# Swapping residues in a nanobody against a DUF4352 protein

Our target was a DUF4352 domain-containing protein from Corynebacterium.

Target sequence: MKKLLPILAIPLALTACSNDAEPDNTPSTEAKASETTSAAPTESAEEEREIGEELQLGSNASDDVTFKVTDITLGEECKYGTHNYADQPYDLEGAQYLQITAEVDAKKVASDGGKDSVQLEDPEFSDEDGYTQPALPAVDCRDADDGHETWTTTINNGEKKRIYGAYEVPQGLKQITIDRYTFNLEGK

Starting nanobody, numbered sequentially rather than by an antibody scheme: QGQLVESGGGLVQPGGSLRLSCADAGDTFSDYSLAWYRQAPGKERELVARINRKGSTAYADFVKGRFTISRDNAKSTLYLQMNSLKPEDTAMYYCARIRIQPSLTIDIYWGQGTRVTVSA

Predicted structure:
Amino acid sequence: MKKLLPILAIPLALTACSNDAEPDNTPSTEAKASETTSAAPTESAEEEREIGEELQLGSNASDDVTFKVTDITLGEECKYGTHNYADQPYDLEGAQYLQITAEVDAKKVASDGGKDSVQLEDPEFSDEDGYTQPALPAVDCRDADDGHETWTTTINNGEKKRIYGAYEVPQGLKQITIDRYTFNLEGK
Amino acid sequence: QGQLVESGGGLVQPGGSLRLSCADAGDTFSDYSLAWYRQAPGKERELVARINRKGSTAYADFVKGRFTISRDNAKSTLYLQMNSLKPEDTAMYYCARIRIQPSLTIDIYWGQGTRVTVSA
Repeated sequence: MKKLLPILAIPLALTACSNDAEPDNTPSTEAKASETTSAAPTESAEEEREIGEELQLGSNASDDVTFKVTDITLGEECKYGTHNYADQPYDLEGAQYLQITAEVDAKKVASDGGKDSVQLEDPEFSDEDGYTQPALPAVDCRDADDGHETWTTTINNGEKKRIYGAYEVPQGLKQITIDRYTFNLEGK
Repeated sequence: QGQLVESGGGLVQPGGSLRLSCADAGDTFSDYSLAWYRQAPGKERELVARINRKGSTAYADFVKGRFTISRDNAKSTLYLQMNSLKPEDTAMYYCARIRIQPSLTIDIYWGQGTRVTVSA
């Protein structure tokens, strides 16, 4: 398998906003400096999406396929428990689990070229130099037992599914990319 | 540096056993966690088993206790003992060495694969 990961250049732009041309009230020349340190323009330029937001899956304009990330967690415990095929739990050696649930609604999969199904791919992230890296599937986490299917399950035209994925990712990760959308991991 | 070379694949009847080996000629073998992946025709490559630098192991659910991963750092060799083989286990099997760096880079180096065919 050749997964050449393109460089996912999420611009690491400084955040700031509040750029008023109006004359300032006197006490606040430093308020302008505070405005300049406000990070708002950087935040708005990053295209970060929110949990619960309904998003188009894929880029085919003829499709009516949406997904909604319903939860993202980081930690060292698998949501549905671990396999017990080994004598001891797997030692992550400082990595952590990224666990994601989502809902996918494939109301219409356009049959350009005869396909009538879709799937999500594994998430990706950027390393410190901006190169795209894959999230590795977590080996030790069990499949969901509450009706969520595997993250990469095939979703046929007209189907609606809940999905769960568990991945091994480094500590310190601040963003994750699902499909083409970036989600903030801080606080998770 | 070293290349990963798999061996031990072959044709086997259902219920049979094979032992796969993966030799690394480099001198950094012990710095990596290691994995076996497989890819059946028309399917995505999937993780079979993983073993970290300290010998901690994990297995995909479909293994169901039939396979055992092990490593011998002195010989720079990774193994997969496969028992109770099923037709569904038919695939190319790849070894990999994996390192997650503090810079968030994931180093993955793949072997070229060995074929396992399980058929009646």

Every structure and every effect on binding here was computed, not measured.

## Y59Q

We begin in the binder's CDR2, where Y59 rested against the target's Y85. In the predictions, the Y59Q swap seemed to help, and this candidate became the current lead. Glutamine still lay against Y85, so that contact apparently needed no aromatic ring, though the contacts didn't explain the gain.

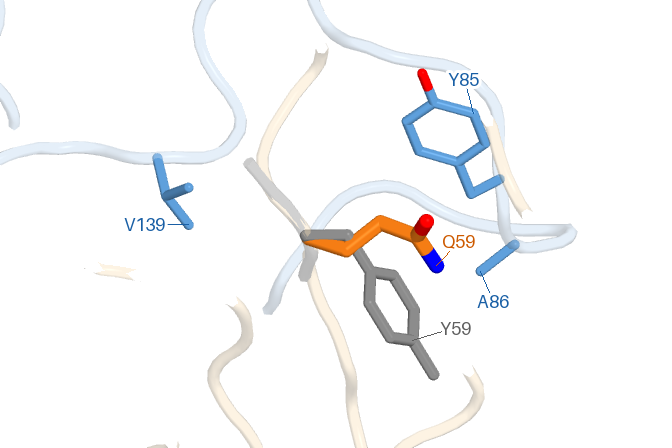
Y59Q beside target Y85, A86 and V139, with the old side chain in gray, the new one in orange and target residues in blue. Each close-up shows one of several predicted models, with close polar atoms joined by dashes; some don't hold up in repeat predictions, and the text doesn't count them.

## I106R

Let's talk about I106R, in CDR3. The isoleucine nestled against target F125, P134 and L136, and its backbone hydrogen-bonded to target Q133. The swap was predicted to hurt binding badly. Arginine kept only L136, the nanobody shifted, and contacts were lost as far away as CDR2. A long, charged side chain probably suited this hydrophobic patch poorly.

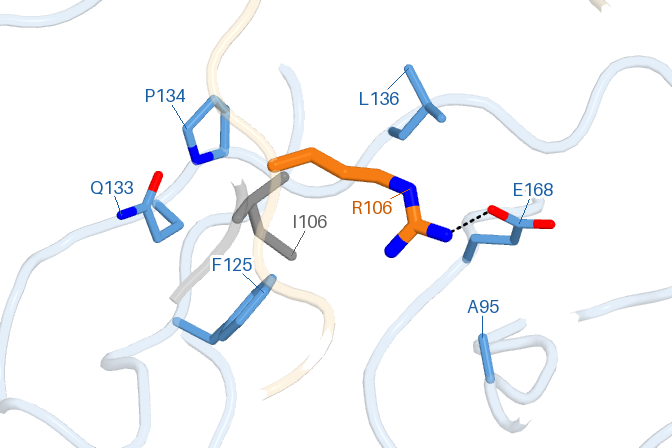
I106R with target A95, F125, Q133, P134, L136 and E168.

## T57M

Back in CDR2, T57 only grazed target A86 and Y90. The T57M candidate looked like a worse predicted binder than the current lead. Methionine brushed Y90 alone. Binder K54 gained a salt bridge to target D91, but binder D61 lost its hydrogen bond to target Y85, which may have been a poor trade.

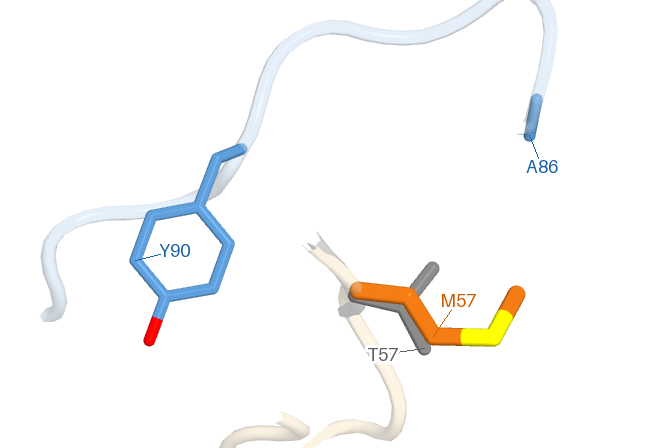
T57M near target A86 and Y90.

## R53Y

R53, also in CDR2, lay against target E93 and formed a salt bridge with it. The R53Y swap seemed to hurt modelled binding a great deal. Tyrosine still reached E93 but had no positive charge to offer, which suggests that touching the glutamate wasn't enough. Binder E44 also came close to the like-charged target E121.

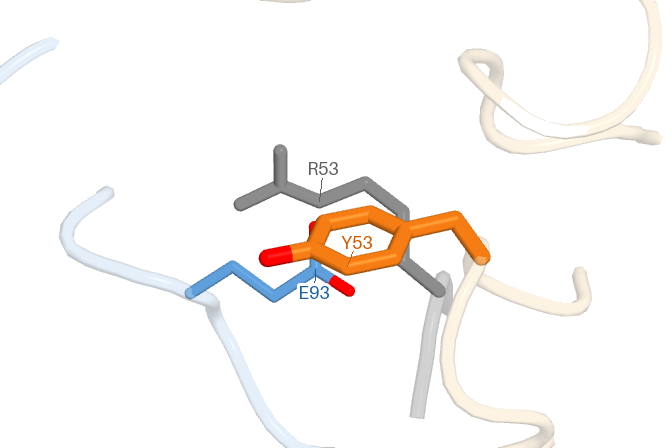
R53Y beside target E93.

## I106E

Let's return to CDR3 for I106E, which replaced the isoleucine seated on target F125, P134 and L136. Predicted binding fell sharply. Glutamate merely skimmed target Q133, the nanobody moved, and binder S103 lost its backbone hydrogen bond to target E128. Burying a charge on a greasy surface is costly, and new contacts elsewhere, including binder T105 against target Y131, apparently couldn't compensate.

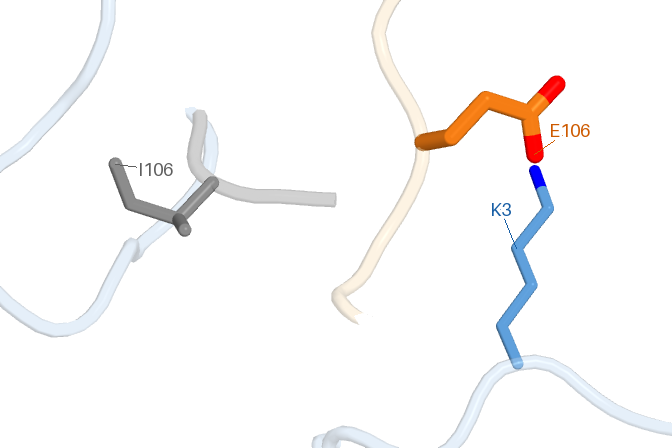
I106E with target K3, the old binder laid onto the new pose.

## D31S

Over in CDR1, D31 had no lasting contact with the target. As modelled, the D31S candidate looked like neither a better nor a worse binder than the current lead, so D31 stayed. Serine found no steady partner either, as you might expect outside the interface.

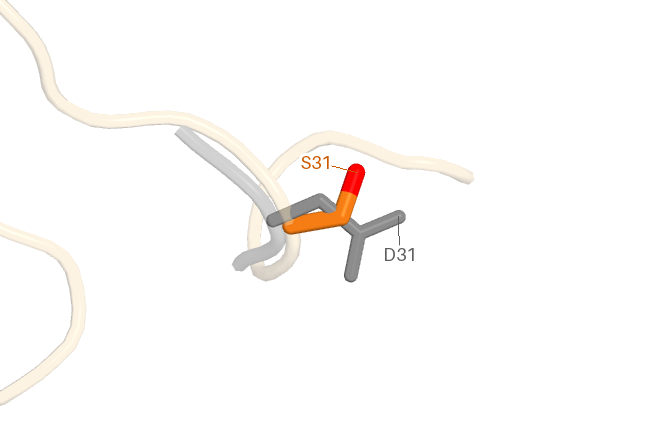
D31S, with no target residue close enough to draw.

## R53P

The next candidate put proline in place of binder R53, the salt-bridge partner of target E93. The R53P swap seemed to do severe harm to predicted binding. Proline hardly reached E93. It may have constrained the loop as well, but the loss it shared with tyrosine was the charge, making that the simplest explanation for both.

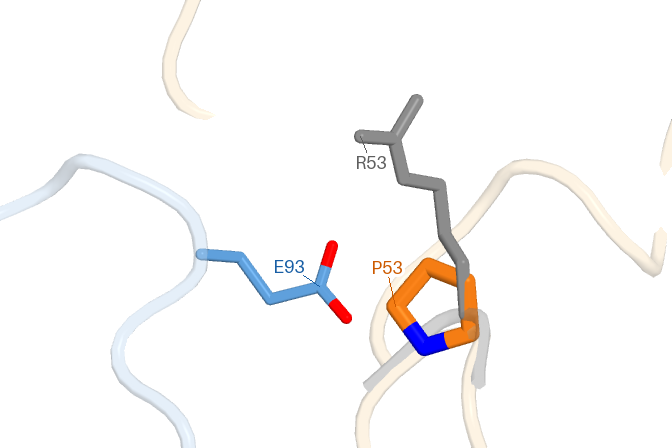
R53P beside target E93.

## S33V

Now let's talk about S33V, at a CDR1 serine with no stable hold on the target. This swap greatly weakened computed binding. Valine lightly touched target Y90 and E93. Binder R50 gained a hydrogen bond to the backbone of target P137, while binder I100 came off target P170. Perhaps the branched side chain disturbed neighboring loops, but these small changes didn't account for so large a drop.

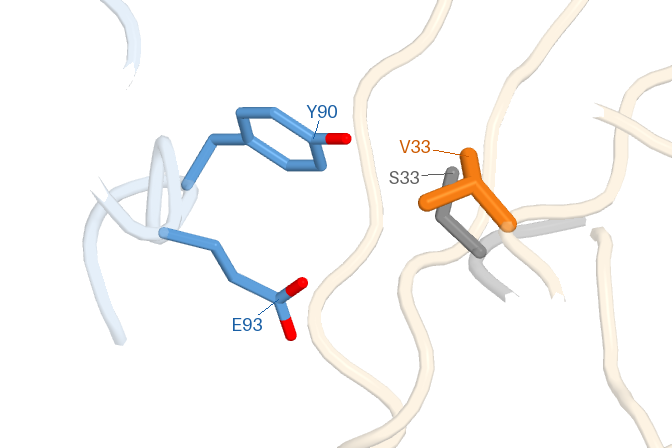
S33V near target Y90 and E93.

## T57I

Binder T57, in glancing contact with target A86 and Y90, was next changed to isoleucine. The T57I candidate looked weaker than the current lead in the predictions. The same faint contacts remained, and binder K54 again paired with target D91. Like methionine, isoleucine removed a hydroxyl without packing more closely, so a small polar residue may fit best here.

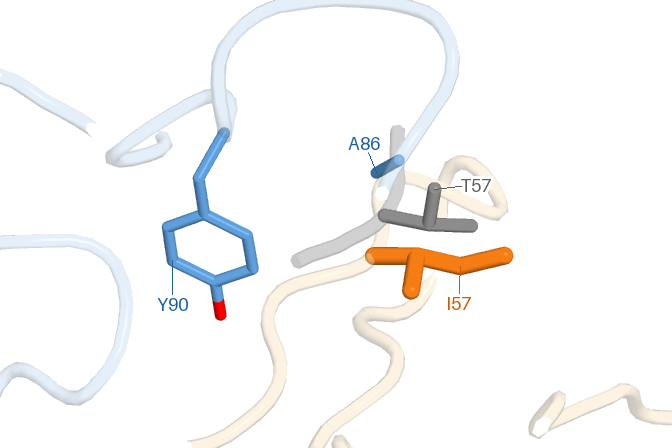
T57I near target A86 and Y90.

## S56I

Next door in CDR2, S56 sat against target D91 and hydrogen-bonded to its backbone. The S56I swap seemed to cost a great deal of predicted affinity. The nanobody settled differently, with the isoleucine against target H83, Y85 and V139, and binder N52 lost contacts with target D91 and E93. Serine's small size and hydroxyl had probably helped hold this loop in place.

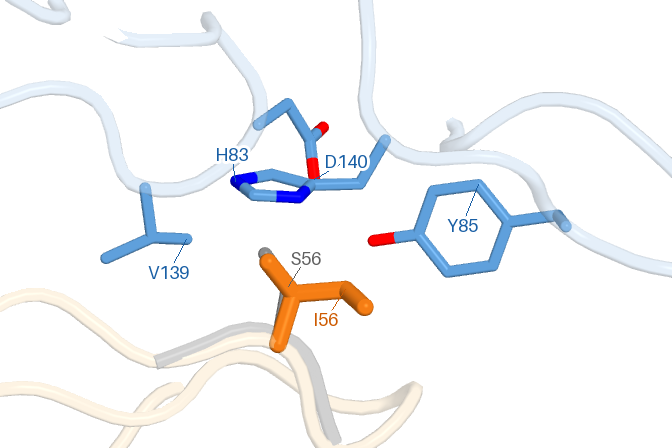
S56I with target H83, Y85, V139 and D140, the old binder laid onto the new pose.

## I98E

Let's turn to I98E, in CDR3, where the isoleucine leaned on target L136. The swap was predicted to help binding, and it joined Y59Q in the current lead. Glutamate kept the L136 contact, and the gains came elsewhere. Binder E44 hydrogen-bonded to target Q119, binder R50 hydrogen-bonded to the backbone of target P137, and binder K54 formed a salt bridge with target D91.

The benefit may therefore have been indirect. Remember, though, that those R50 and K54 contacts had also appeared in losing candidates, so neither guaranteed an improvement.

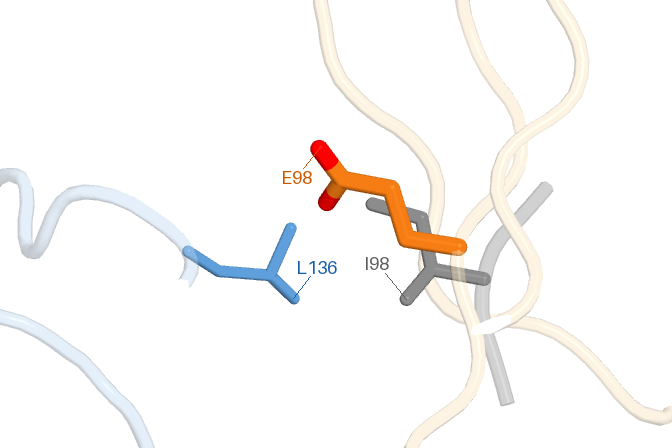
I98E beside target L136.

## A58Y

In CDR2, little A58 was tucked against target Y90 and D140. The A58Y candidate looked like a far worse predicted binder than the current lead. No reliable arrangement of the complex emerged, so we can't say what tyrosine touched. A reasonable guess is that its ring needed more room than the site offered.

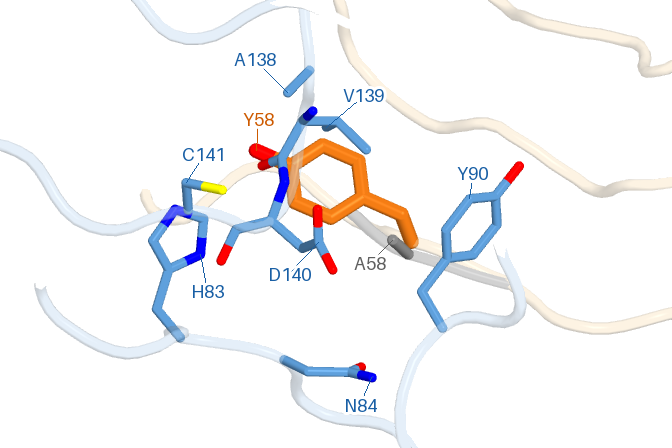
A58Y laid onto the earlier design's pose, with target H83, N84, Y90, A138, V139, D140 and C141.

## I106E again

I106E came up again, now in a binder whose I106 lay against target F125, Q133, P134 and L136. The swap seemed to hurt modelled binding heavily here too. Glutamate retained only a slight touch on Q133, and binder N52, R53 and S103 all lost contacts. The same isoleucine-to-glutamate change had helped at position 98, so local surroundings presumably decided whether a charge was tolerated.

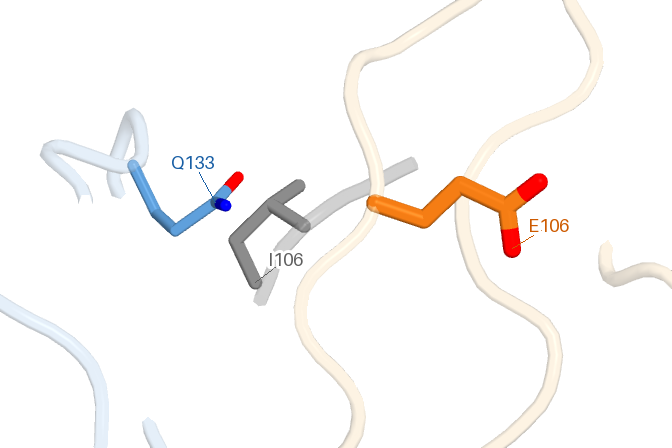
I106E with target Q133, the old binder laid onto the new pose.

## P102G

Let's consider P102G, at a CDR3 proline that just brushed target E128. It reduced predicted binding by a wide margin. The nanobody repositioned, leaving glycine faintly touching target E93, and binder N52, R53 and A58 lost packing against target Y90, E93 and D140, respectively. Proline restricts a backbone and glycine frees it, so P102 may have mattered by shaping the loop.

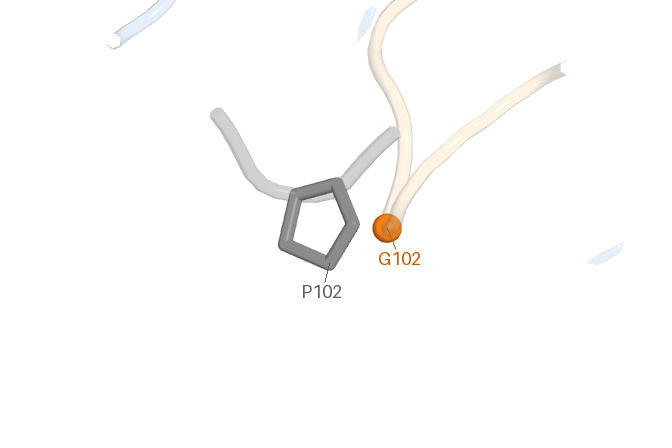
P102G, with no target residue near enough to show.

## I100S

Also in CDR3, I100 fitted against target L136, E168, V169 and P170. By computation, the I100S candidate looked like a poorer binder than the current lead. Serine held none of those contacts, and nearby binder S103 and L104 lost contacts of their own. It was probably too short and too polar to cover that surface.

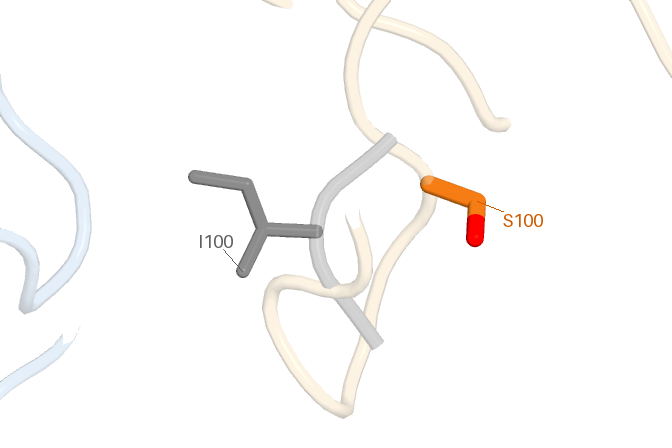
I100S, with the old binder laid onto the new pose and no target residue close enough to draw.

## L104T

Further along that loop, L104 rested on target D127, E128 and P170. The L104T swap seemed to hurt predicted binding. Threonine kept P170 and added a hydrogen bond to the backbone of E128, but it no longer packed against D127 or E128. Binder T105 and I106 also lost packing against target Q133 and P134, respectively. The new bond apparently couldn't replace leucine's bulk.

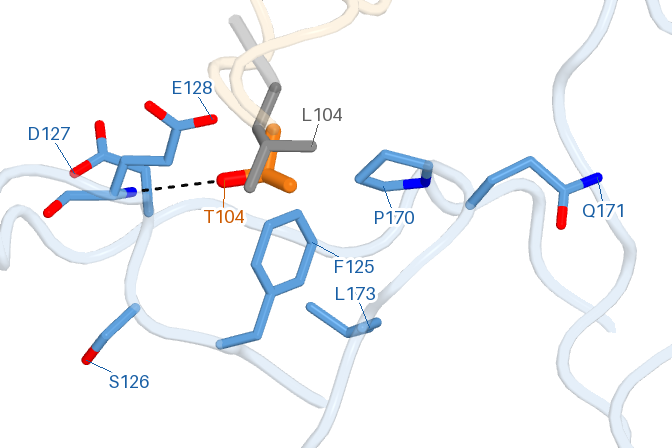
L104T with target F125, S126, D127, E128, P170, Q171 and L173.

## I106H

Let's talk about I106H, again replacing the binder isoleucine that covered target F125, Q133, P134 and L136. Expected binding dropped steeply. Histidine scarcely reached Q133, binder E44 lost its hydrogen bond to target Q119, and CDR2 lost packing against target Y90 and E93. Histidine is usually neutral, so the trouble at this position probably extended beyond charge to polarity and shape.

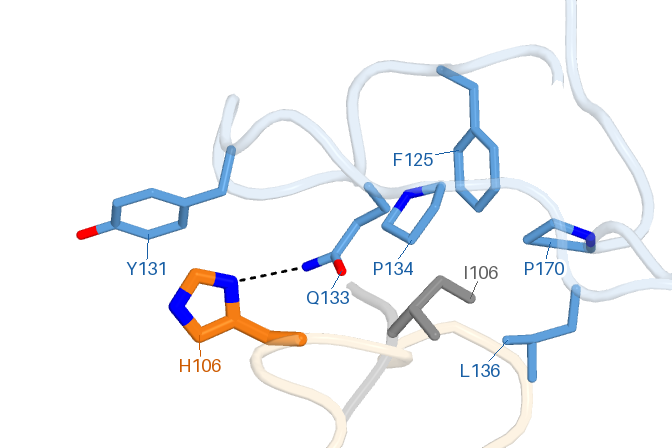
I106H with target F125, Y131, Q133, P134, L136 and P170.

## The final design and what the predictions favor

The best design carried Y59Q and I98E. It was predicted to bind better than the starting nanobody, and its interface was modelled with confidence.

Final sequence: QGQLVESGGGLVQPGGSLRLSCADAGDTFSDYSLAWYRQAPGKERELVARINRKGSTAQADFVKGRFTISRDNAKSTLYLQMNSLKPEDTAMYYCARERIQPSLTIDIYWGQGTRVTVSA

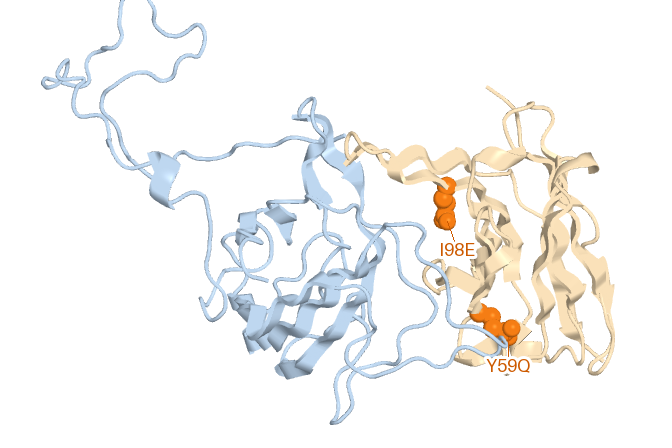
The whole final complex, with the target in pale blue, the binder in pale orange and the Y59Q and I98E side chains as orange spheres.

So what does this target want from a binder? In CDR3, the predictions favored aliphatic side chains: I106 on the target's F125, P134 and L136 patch, I100 against target L136, V169 and P170, and L104 beside target P170. Every polar or charged replacement tried there lost ground, most severely at 106. Hydrogen bonds from binder S103 and T105 to target E128 and D127 bordered this packing, and proline was preferred to glycine at binder position 102.

In CDR2, the predictions favored positive charge facing the target's acidic residues, with R53 against target E93 the clearest case. Binder R50 and K54 also paired with target E168 and D91, though neither was swapped. The binder's small residues were best left small: S56 at the backbone of target D91, T57 and A58 by target Y90, and S33 in CDR1.

The room for improvement lay at binder positions 59 and 98, where glutamine and glutamate kept the contacts with target Y85 and L136. To follow the predictions, keep those swaps, and avoid making the hydrophobic anchors polar, removing the charge at 53, loosening CDR3 or crowding the small positions.